Editing a helical minibinder against a PTS EIIA type-2 domain

The site on this PTS EIIA type-2 domain-containing protein, from unclassified Acidobacteriota, poses a problem of mixed chemistry. Its helices and loops set hydrophobic side chains among charged and polar groups, so a binder has to cover the former while compensating for any water it strips from the latter. All structures and outcomes here are computed, and none has been checked by experiment.

Target sequence: MKLDQFVRKAHIRFQFDADDKTDFFKKMARDITTIHPDFEEERLLELFYLREETMSTGIGNGIAIPHVMYERCESQEIFVYRLAKPIDFAALDKKPVELVFAMVGAPSPSNIINLQILAKLALMIKHPEFLEKLLAAESADALFEALIHYD

Starting binder, 93 residues: MTKEEELELLRRYADEYAEKNGPSFAVAAIKFLALIDFLLEMGYTQEEIIEKIEEFVKMDGREIAETLYEKVEQRPDGEAKEAAEAFYRIFLN

This is the structural model for those sequences.
Amino acid sequence: MKLDQFVRKAHIRFQFDADDKTDFFKKMARDITTIHPDFEEERLLELFYLREETMSTGIGNGIAIPHVMYERCESQEIFVYRLAKPIDFAALDKKPVELVFAMVGAPSPSNIINLQILAKLALMIKHPEFLEKLLAAESADALFEALIHYD
Amino acid sequence: MTKEEELELLRRYADEYAEKNGPSFAVAAIKFLALIDFLLEMGYTQEEIIEKIEEFVKMDGREIAETLYEKVEQRPDGEAKEAAEAFYRIFLN
């Protein structure tokens, strides 16, 4: 599986400004609804808050992977946010987050596809040189190229 | 237990799992996120999920995937097979 099925250049934000975790989720929900005007911003935000409350999706190494099922979403999509500054995300390693993979999928059968995406992300971050490449990317285009050319 | 205490406990379990099975804390954290998502879908409470994670941290990825396969077979239709295969991919890497 390659991530280019789920991420497009229009899904990548570079130097995304957020003051904290709450501000990030608000801005992200608004950003996603500019891409999908039929999505309901307040409902999407509520879904992300609820998921984040069960366990922080800040997995460590500056990465967070908030993920939800949304009834108006017809296919799995990944939105990538390279933050302008690191923010406290209550990450499991207690370090700030710099790079966010936000995942939105259809309620069913998308749970299986979300598991497959999580498995792919695990393989990618397993290799510290690749993670360094992602965090060192200097543009949205460089970040996109690094993501879609991972083998 | 407070949310902060739960987070600390999950952090310790991720460290313990990563030390035993590798390759890193972040990979262990993804595996726990996937496990939590699955158990929530199956109707487990937060307390039951933490108990399951404590149990699973003592297993290797194959043992975890096989244990979950029995629960996955109780899902309706063909989703059980694909879910089981996805868990094998997550926990065997």

Each round edits the best binder so far, called the reference, and is compared with it.

Round 1 makes Leu33Arg and Ala34Val in binder helix 2, and the predicted effect is strongly negative. Leu33 lies against target Met55, Thr57, Ile59 and Ile65, while Ala34 grazes target Leu115 and Leu118. The variant cannot be placed reliably on the target. A charge in this largely nonpolar patch is a plausible cause, though the bulkier valine may contribute.

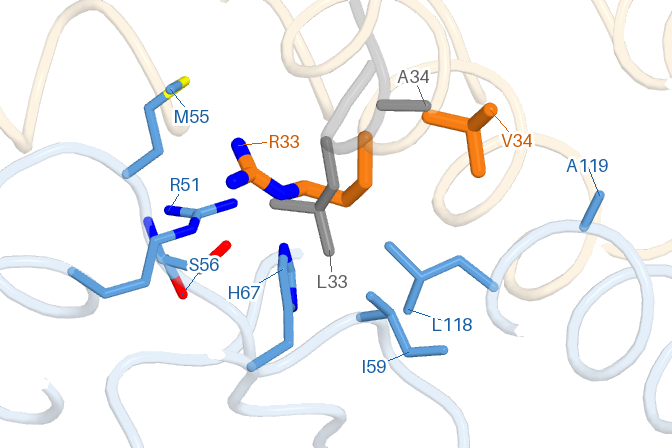
Leu33Arg and Ala34Val near target Met55, Ile59 and Leu118, with old side chains gray, new ones orange and target residues blue. These views use one predicted model apiece and draw its polar contacts as dashes; only those that persist from model to model count as bonds in the text.

Round 2 pairs Ile30Phe with Glu82Gln, for a large negative predicted effect. Ile30, in helix 2, nestles among target Ile59, Leu118, Leu121, Ala122 and Ile125, whereas Glu82 in helix 5 only brushes target Ile112. No dependable binding geometry emerges. A rigid ring may not fit the hollow that isoleucine fills, but the edits are not separated.

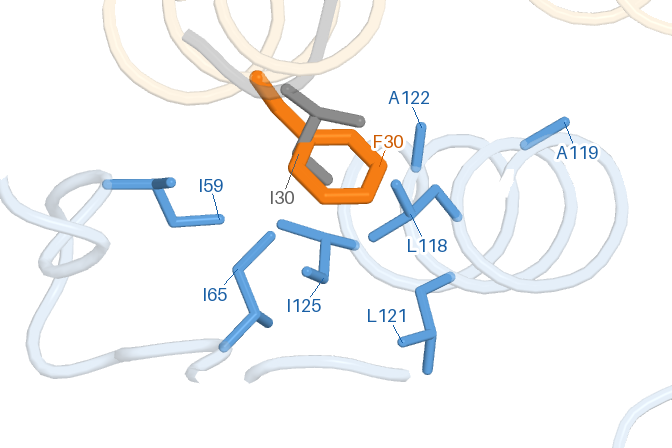
Ile30Phe among target Ile59, Leu118, Leu121 and Ile125.

Round 3 tries Pro23Trp and Ile30Met. The predicted effect is neutral. Met30 keeps most of the isoleucine's partners, exchanging target Leu118 for Ile65, which suggests that a flexible nonpolar chain can adapt to the hollow. In the preceding binder loop, Trp23 loses the proline's contact with target Lys126. The starting design remains the reference.

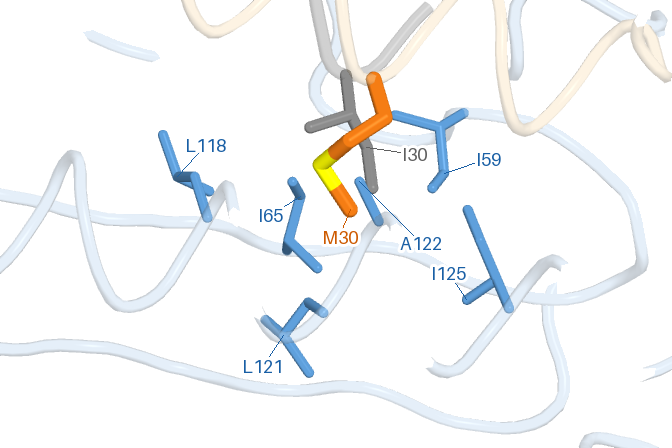
Ile30Met among target Ile59, Ile65, Leu121 and Ile125.

Round 4 brings Leu10Tyr in helix 1 and Ala83Thr in helix 5, with a positive predicted effect. Tyr10 rests on target Met55 as leucine does, and Thr83 adds a faint touch on target Leu115 to the existing one on Ile112. Aromatic rings pair well with methionine sulfur, but such similar contacts do not settle the cause. Both edits are carried forward.

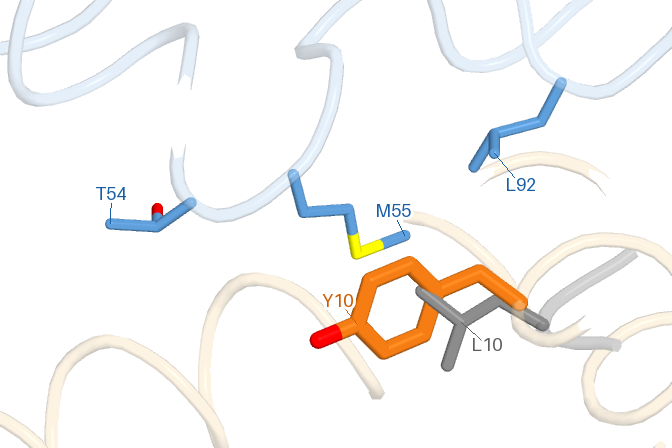
Leu10Tyr beside target Thr54, Met55 and Leu92.

Round 5 tests Leu7Trp and Ala29Leu, and the predicted effect is sharply negative. In helix 1, Trp7 firms up the leucine's light contacts with target Ser56, Ala90 and Leu92 and adds Met55. In helix 2, Leu29 keeps target Ile59 and also reaches Leu92. Binder Val27, however, loses target Ile125, so the added bulk may lever helix 2 out of position.

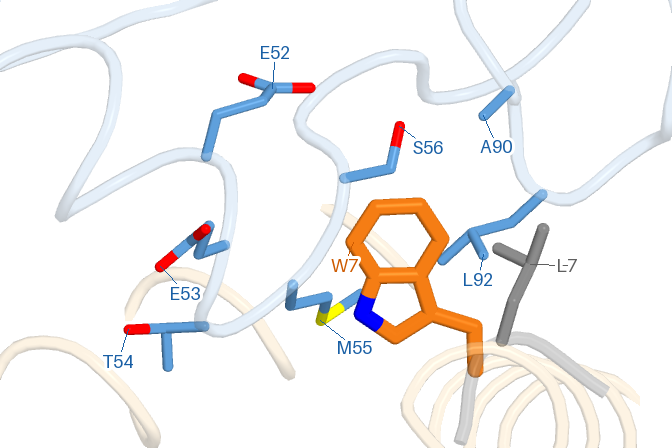
Leu7Trp beside target Met55, Ser56, Ala90 and Leu92.

For round 6, Leu7Asn with Gln46Asn, the predicted effect is positive. Asn7 replaces glancing contacts with a hydrogen bond to the backbone of target Ala90. In helix 3, Asn46 meets target Thr54 and hydrogen-bonds to it, where glutamine hardly engages. Binder Ile36 and Asp37 also gain contact with target Thr54 and His67, respectively. Short amides appear to suit this polar rim, and both enter the reference.

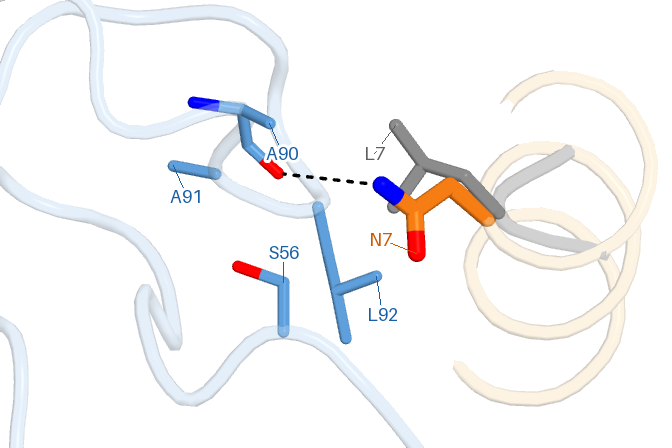
Leu7Asn near target Ser56, Ala90 and Leu92.

Round 7 combines Arg11His and Ile36Val, giving a positive predicted effect. His11 in helix 1 keeps the hydrogen bond to the backbone of target Leu92 and drops the one to Asp93. It still lies against target Lys94, but without arginine's like charge, which probably eases repulsion. In helix 2, Val36 retains target Thr54 and Met55 and adds Arg51, while binder Leu40 settles onto target Arg51 and Thr54. Either edit could be responsible, and both are kept.

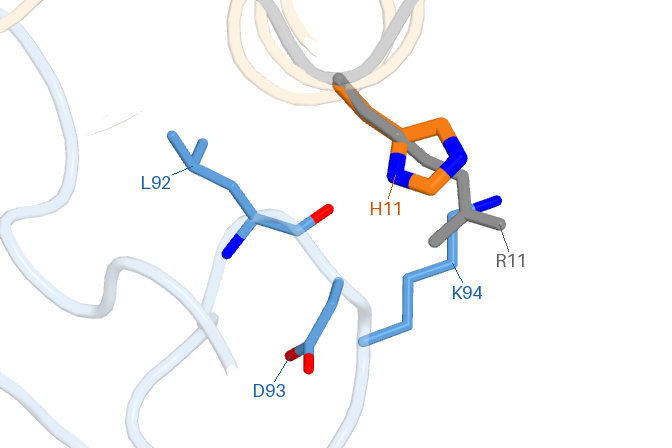
Arg11His alongside target Leu92, Asp93 and Lys94.

Round 8 makes Glu41Met and Phe87Leu. Their predicted effect is negative. Glu41 in helix 2 contacts target Pro109 and hydrogen-bonds to the backbone of Ser110, whereas methionine gives up that bond and meets target Asn111. In helix 5, Leu87 scarcely reaches target Leu115, which phenylalanine covers. Both losses could matter.

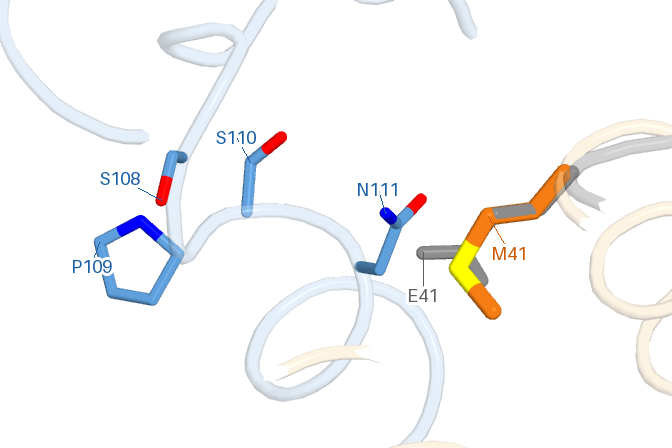
Glu41Met at the target loop from Ser108 to Asn111.

Round 9 introduces Asp37Arg and Glu82Ala, with a strongly negative predicted effect. Asp37 in helix 2 forms a salt bridge with target Arg51 and a hydrogen bond to target His67, and Glu82 now rests on target Ile112. The variant finds no convincing placement. Setting one arginine against another is the likelier problem, although the shorter Ala82 may add to it.

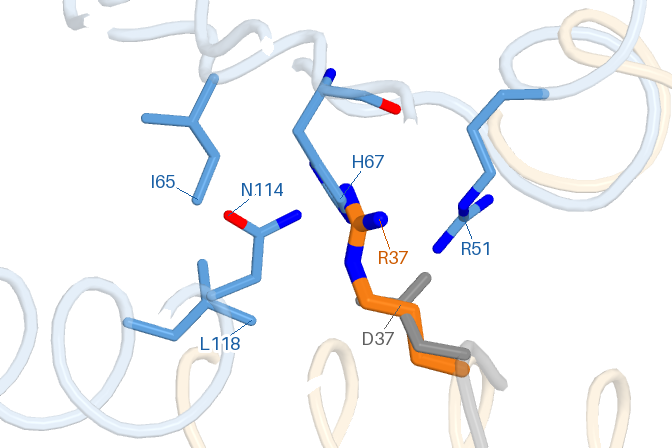
Asp37Arg, overlaid on the reference's pose, near target Arg51 and His67.

In round 10, Pro23Glu and Glu82Lys have essentially no predicted effect. Glu23 forfeits the proline's contact with target Lys126, while Lys82 stays against target Ile112 despite the reversed charge. That contact probably uses the carbon stem of the side chain. Neither edit is adopted.

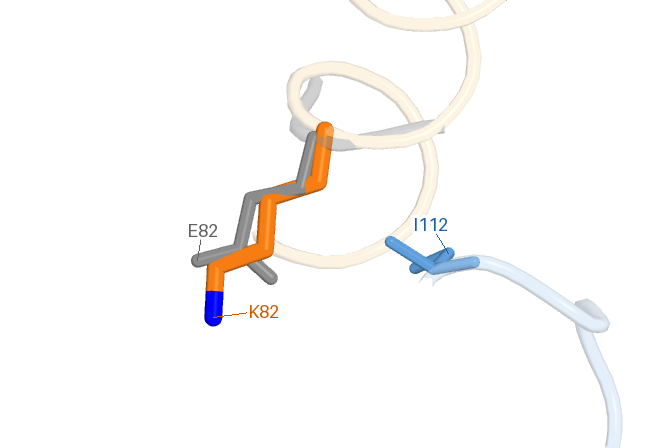
Glu82Lys next to target Ile112.

Round 11 tries Asp37Phe and Asn93Gln, and the predicted effect is heavily negative. The variant has no trustworthy bound arrangement. Phenylalanine cannot supply the aspartate's bonds to target Arg51 and His67. The binder's terminal Asn93 also has a role, hydrogen-bonding to the backbone of target Ala119 and touching Leu123. Still, taken with round 9, the result suggests that position 37 needs its carboxylate.

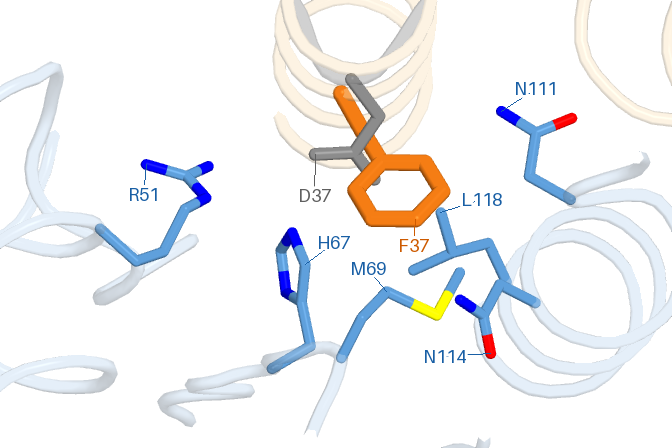
Asp37Phe near target Arg51, His67 and Leu118.

Round 12 pairs Tyr10Met with Leu33Lys. A large negative predicted effect follows. Tyr10 spans target Met55 and Leu92, and Leu33 sits among target Met55, Thr57, Ile59, Ile65 and His67. As with arginine at position 33, the complex cannot be modelled with confidence. Burying a positive charge near target Arg51 would explain both cases, though losing the tyrosine ring may also count.

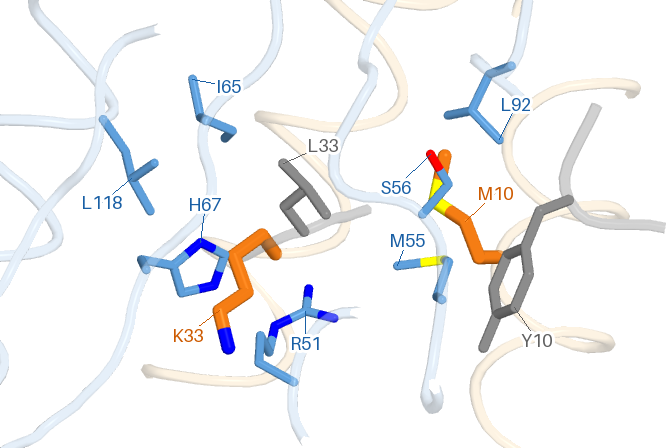
Leu33Lys and Tyr10Met with target Arg51, Met55, Ile65 and Leu92.

Round 13 makes Glu6Asp and Asn7Glu in helix 1, and the predicted effect is strongly negative. Asp6 loses a marginal touch on target Glu53 and Thr54. Asn7 only skims target Ser56, Ala90 and Leu92 in this reference, and Glu7 skims the latter two. A carboxylate may sit poorly near backbone carbonyls, but these small changes do not explain so large a drop.

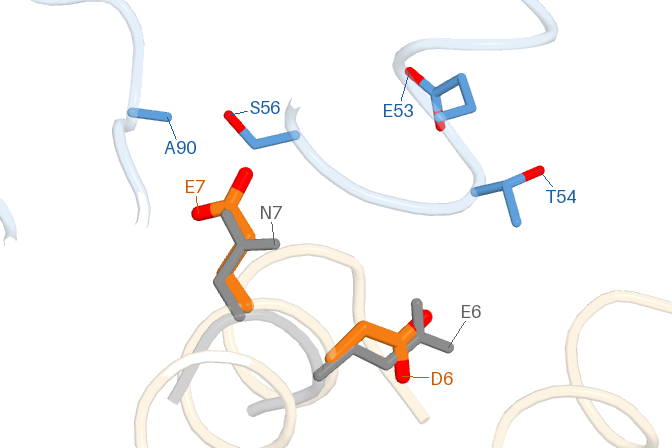
Asn7Glu and Glu6Asp near target Glu53, Thr54, Ser56 and Ala90.

For round 14, Phe25Tyr with Ala34Glu in helix 2, the predicted effect is steeply negative. Tyr25 keeps the ring against target Leu92 and Asp93 and adds a hydrogen bond to the Leu92 backbone. Glu34 presses on target Leu118, which alanine merely grazes. Dehydrating a charge against leucine is the more probable cost, though neither edit is tested alone.

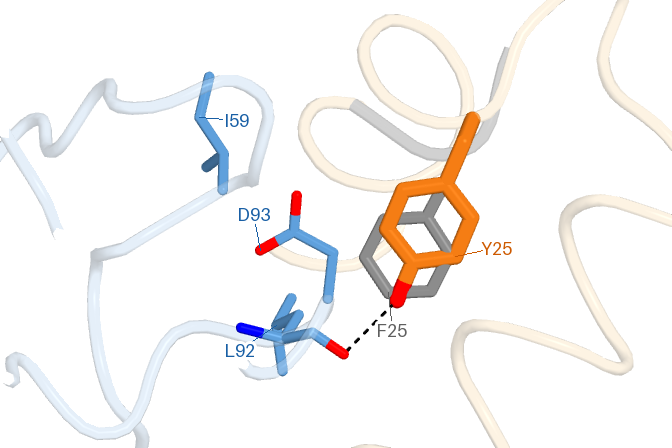
Phe25Tyr beside target Ile59, Leu92 and Asp93.

Round 15 tests Ala26Val and Arg89Phe, whose predicted effect is negative. In helix 2, Val26 extends the alanine's contact with target Ile59 to Gly60, Asn61 and Ile125. In helix 5, Phe89 lies on target Ala119 and Leu123, where arginine only brushes the former. Meanwhile binder Pro23, Val27 and Ile30 lose target Lys126, Ile125 and Leu121, respectively. The new bulk seems to disturb the neighboring fit.

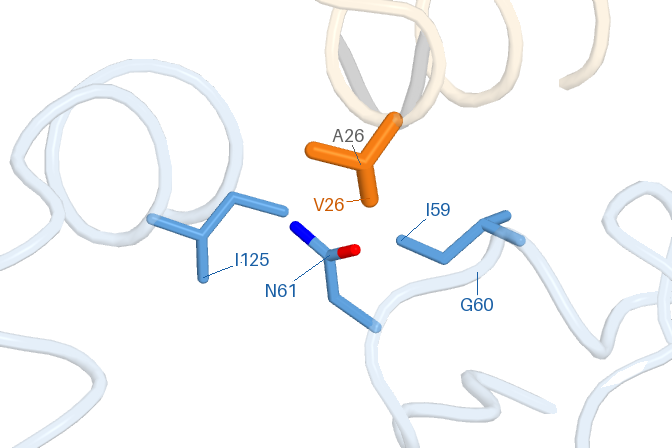
Ala26Val near target Ile59, Gly60, Asn61 and Ile125.

Round 16 combines Glu41Leu and Ile49His. The predicted effect is negative by a wide margin. Leu41 loses the hydrogen bond to target Ser110 and only just reaches Asn111, again suggesting that this loop prefers a polar partner. His49 in helix 3 grazes target Thr54 much as isoleucine does, but nearby binder Asn46 loses its hydrogen bond to that threonine.

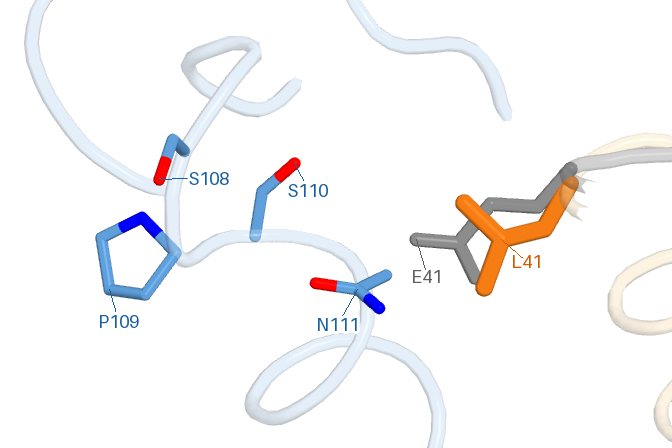
Glu41Leu beside target Pro109, Ser110 and Asn111.

Round 17 brings Arg75Ile and Phe87Trp, with a negative predicted effect. Ile75, in a binder loop, loses the arginine's faint contact with target Pro109 and Ser110, while Trp87 keeps target Leu115 without gaining a partner. Binder Glu79 no longer hydrogen-bonds to target Ser110, so a shift along that loop may be the cost.

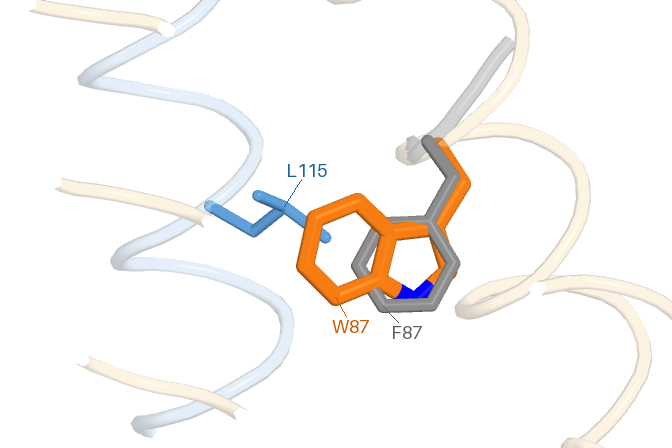
Phe87Trp next to target Leu115.

The best design overall is the reference from round 7, carrying Leu7Asn, Leu10Tyr, Arg11His, Ile36Val, Gln46Asn and Ala83Thr. Its interface is modelled with confidence and is predicted to be far better than the starting one.

Final sequence: MTKEEENELYHRYADEYAEKNGPSFAVAAIKFLALVDFLLEMGYTNEEIIEKIEEFVKMDGREIAETLYEKVEQRPDGEAKETAEAFYRIFLN

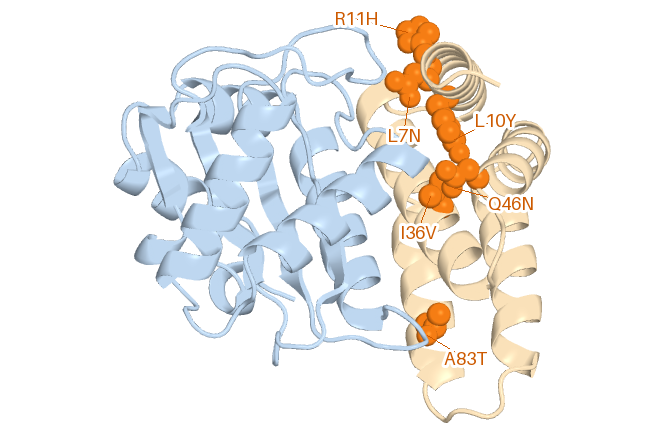
The whole final complex, with the target pale blue, the binder pale orange and side chains that differ from the start as orange spheres.

The predictions favor an interface built on binder helix 2. Position 30 suits isoleucine or methionine in the hollow around target Ile59 and Ile125, position 33 suits leucine against target Met55 and Ile65, and position 37 suits aspartate facing target Arg51 and His67. On the flanks, binder Tyr10 and Phe87 lay aromatic rings on target Met55 and Leu115. At the rim, the favored set is asparagine at binder positions 7 and 46, histidine at 11 beside target Lys94, and glutamate at 41 by target Ser110.

Because the edits come in pairs, these preferences are inferences. The predictions argue against a positive charge at binder position 33, acids at 7 or 34, a ring at 30, nonpolar replacements at 41 and the loss of Asp37. They also disfavor extra bulk at binder positions 7, 26 and 29, where larger side chains touch more of the target yet accompany poorer predicted binding.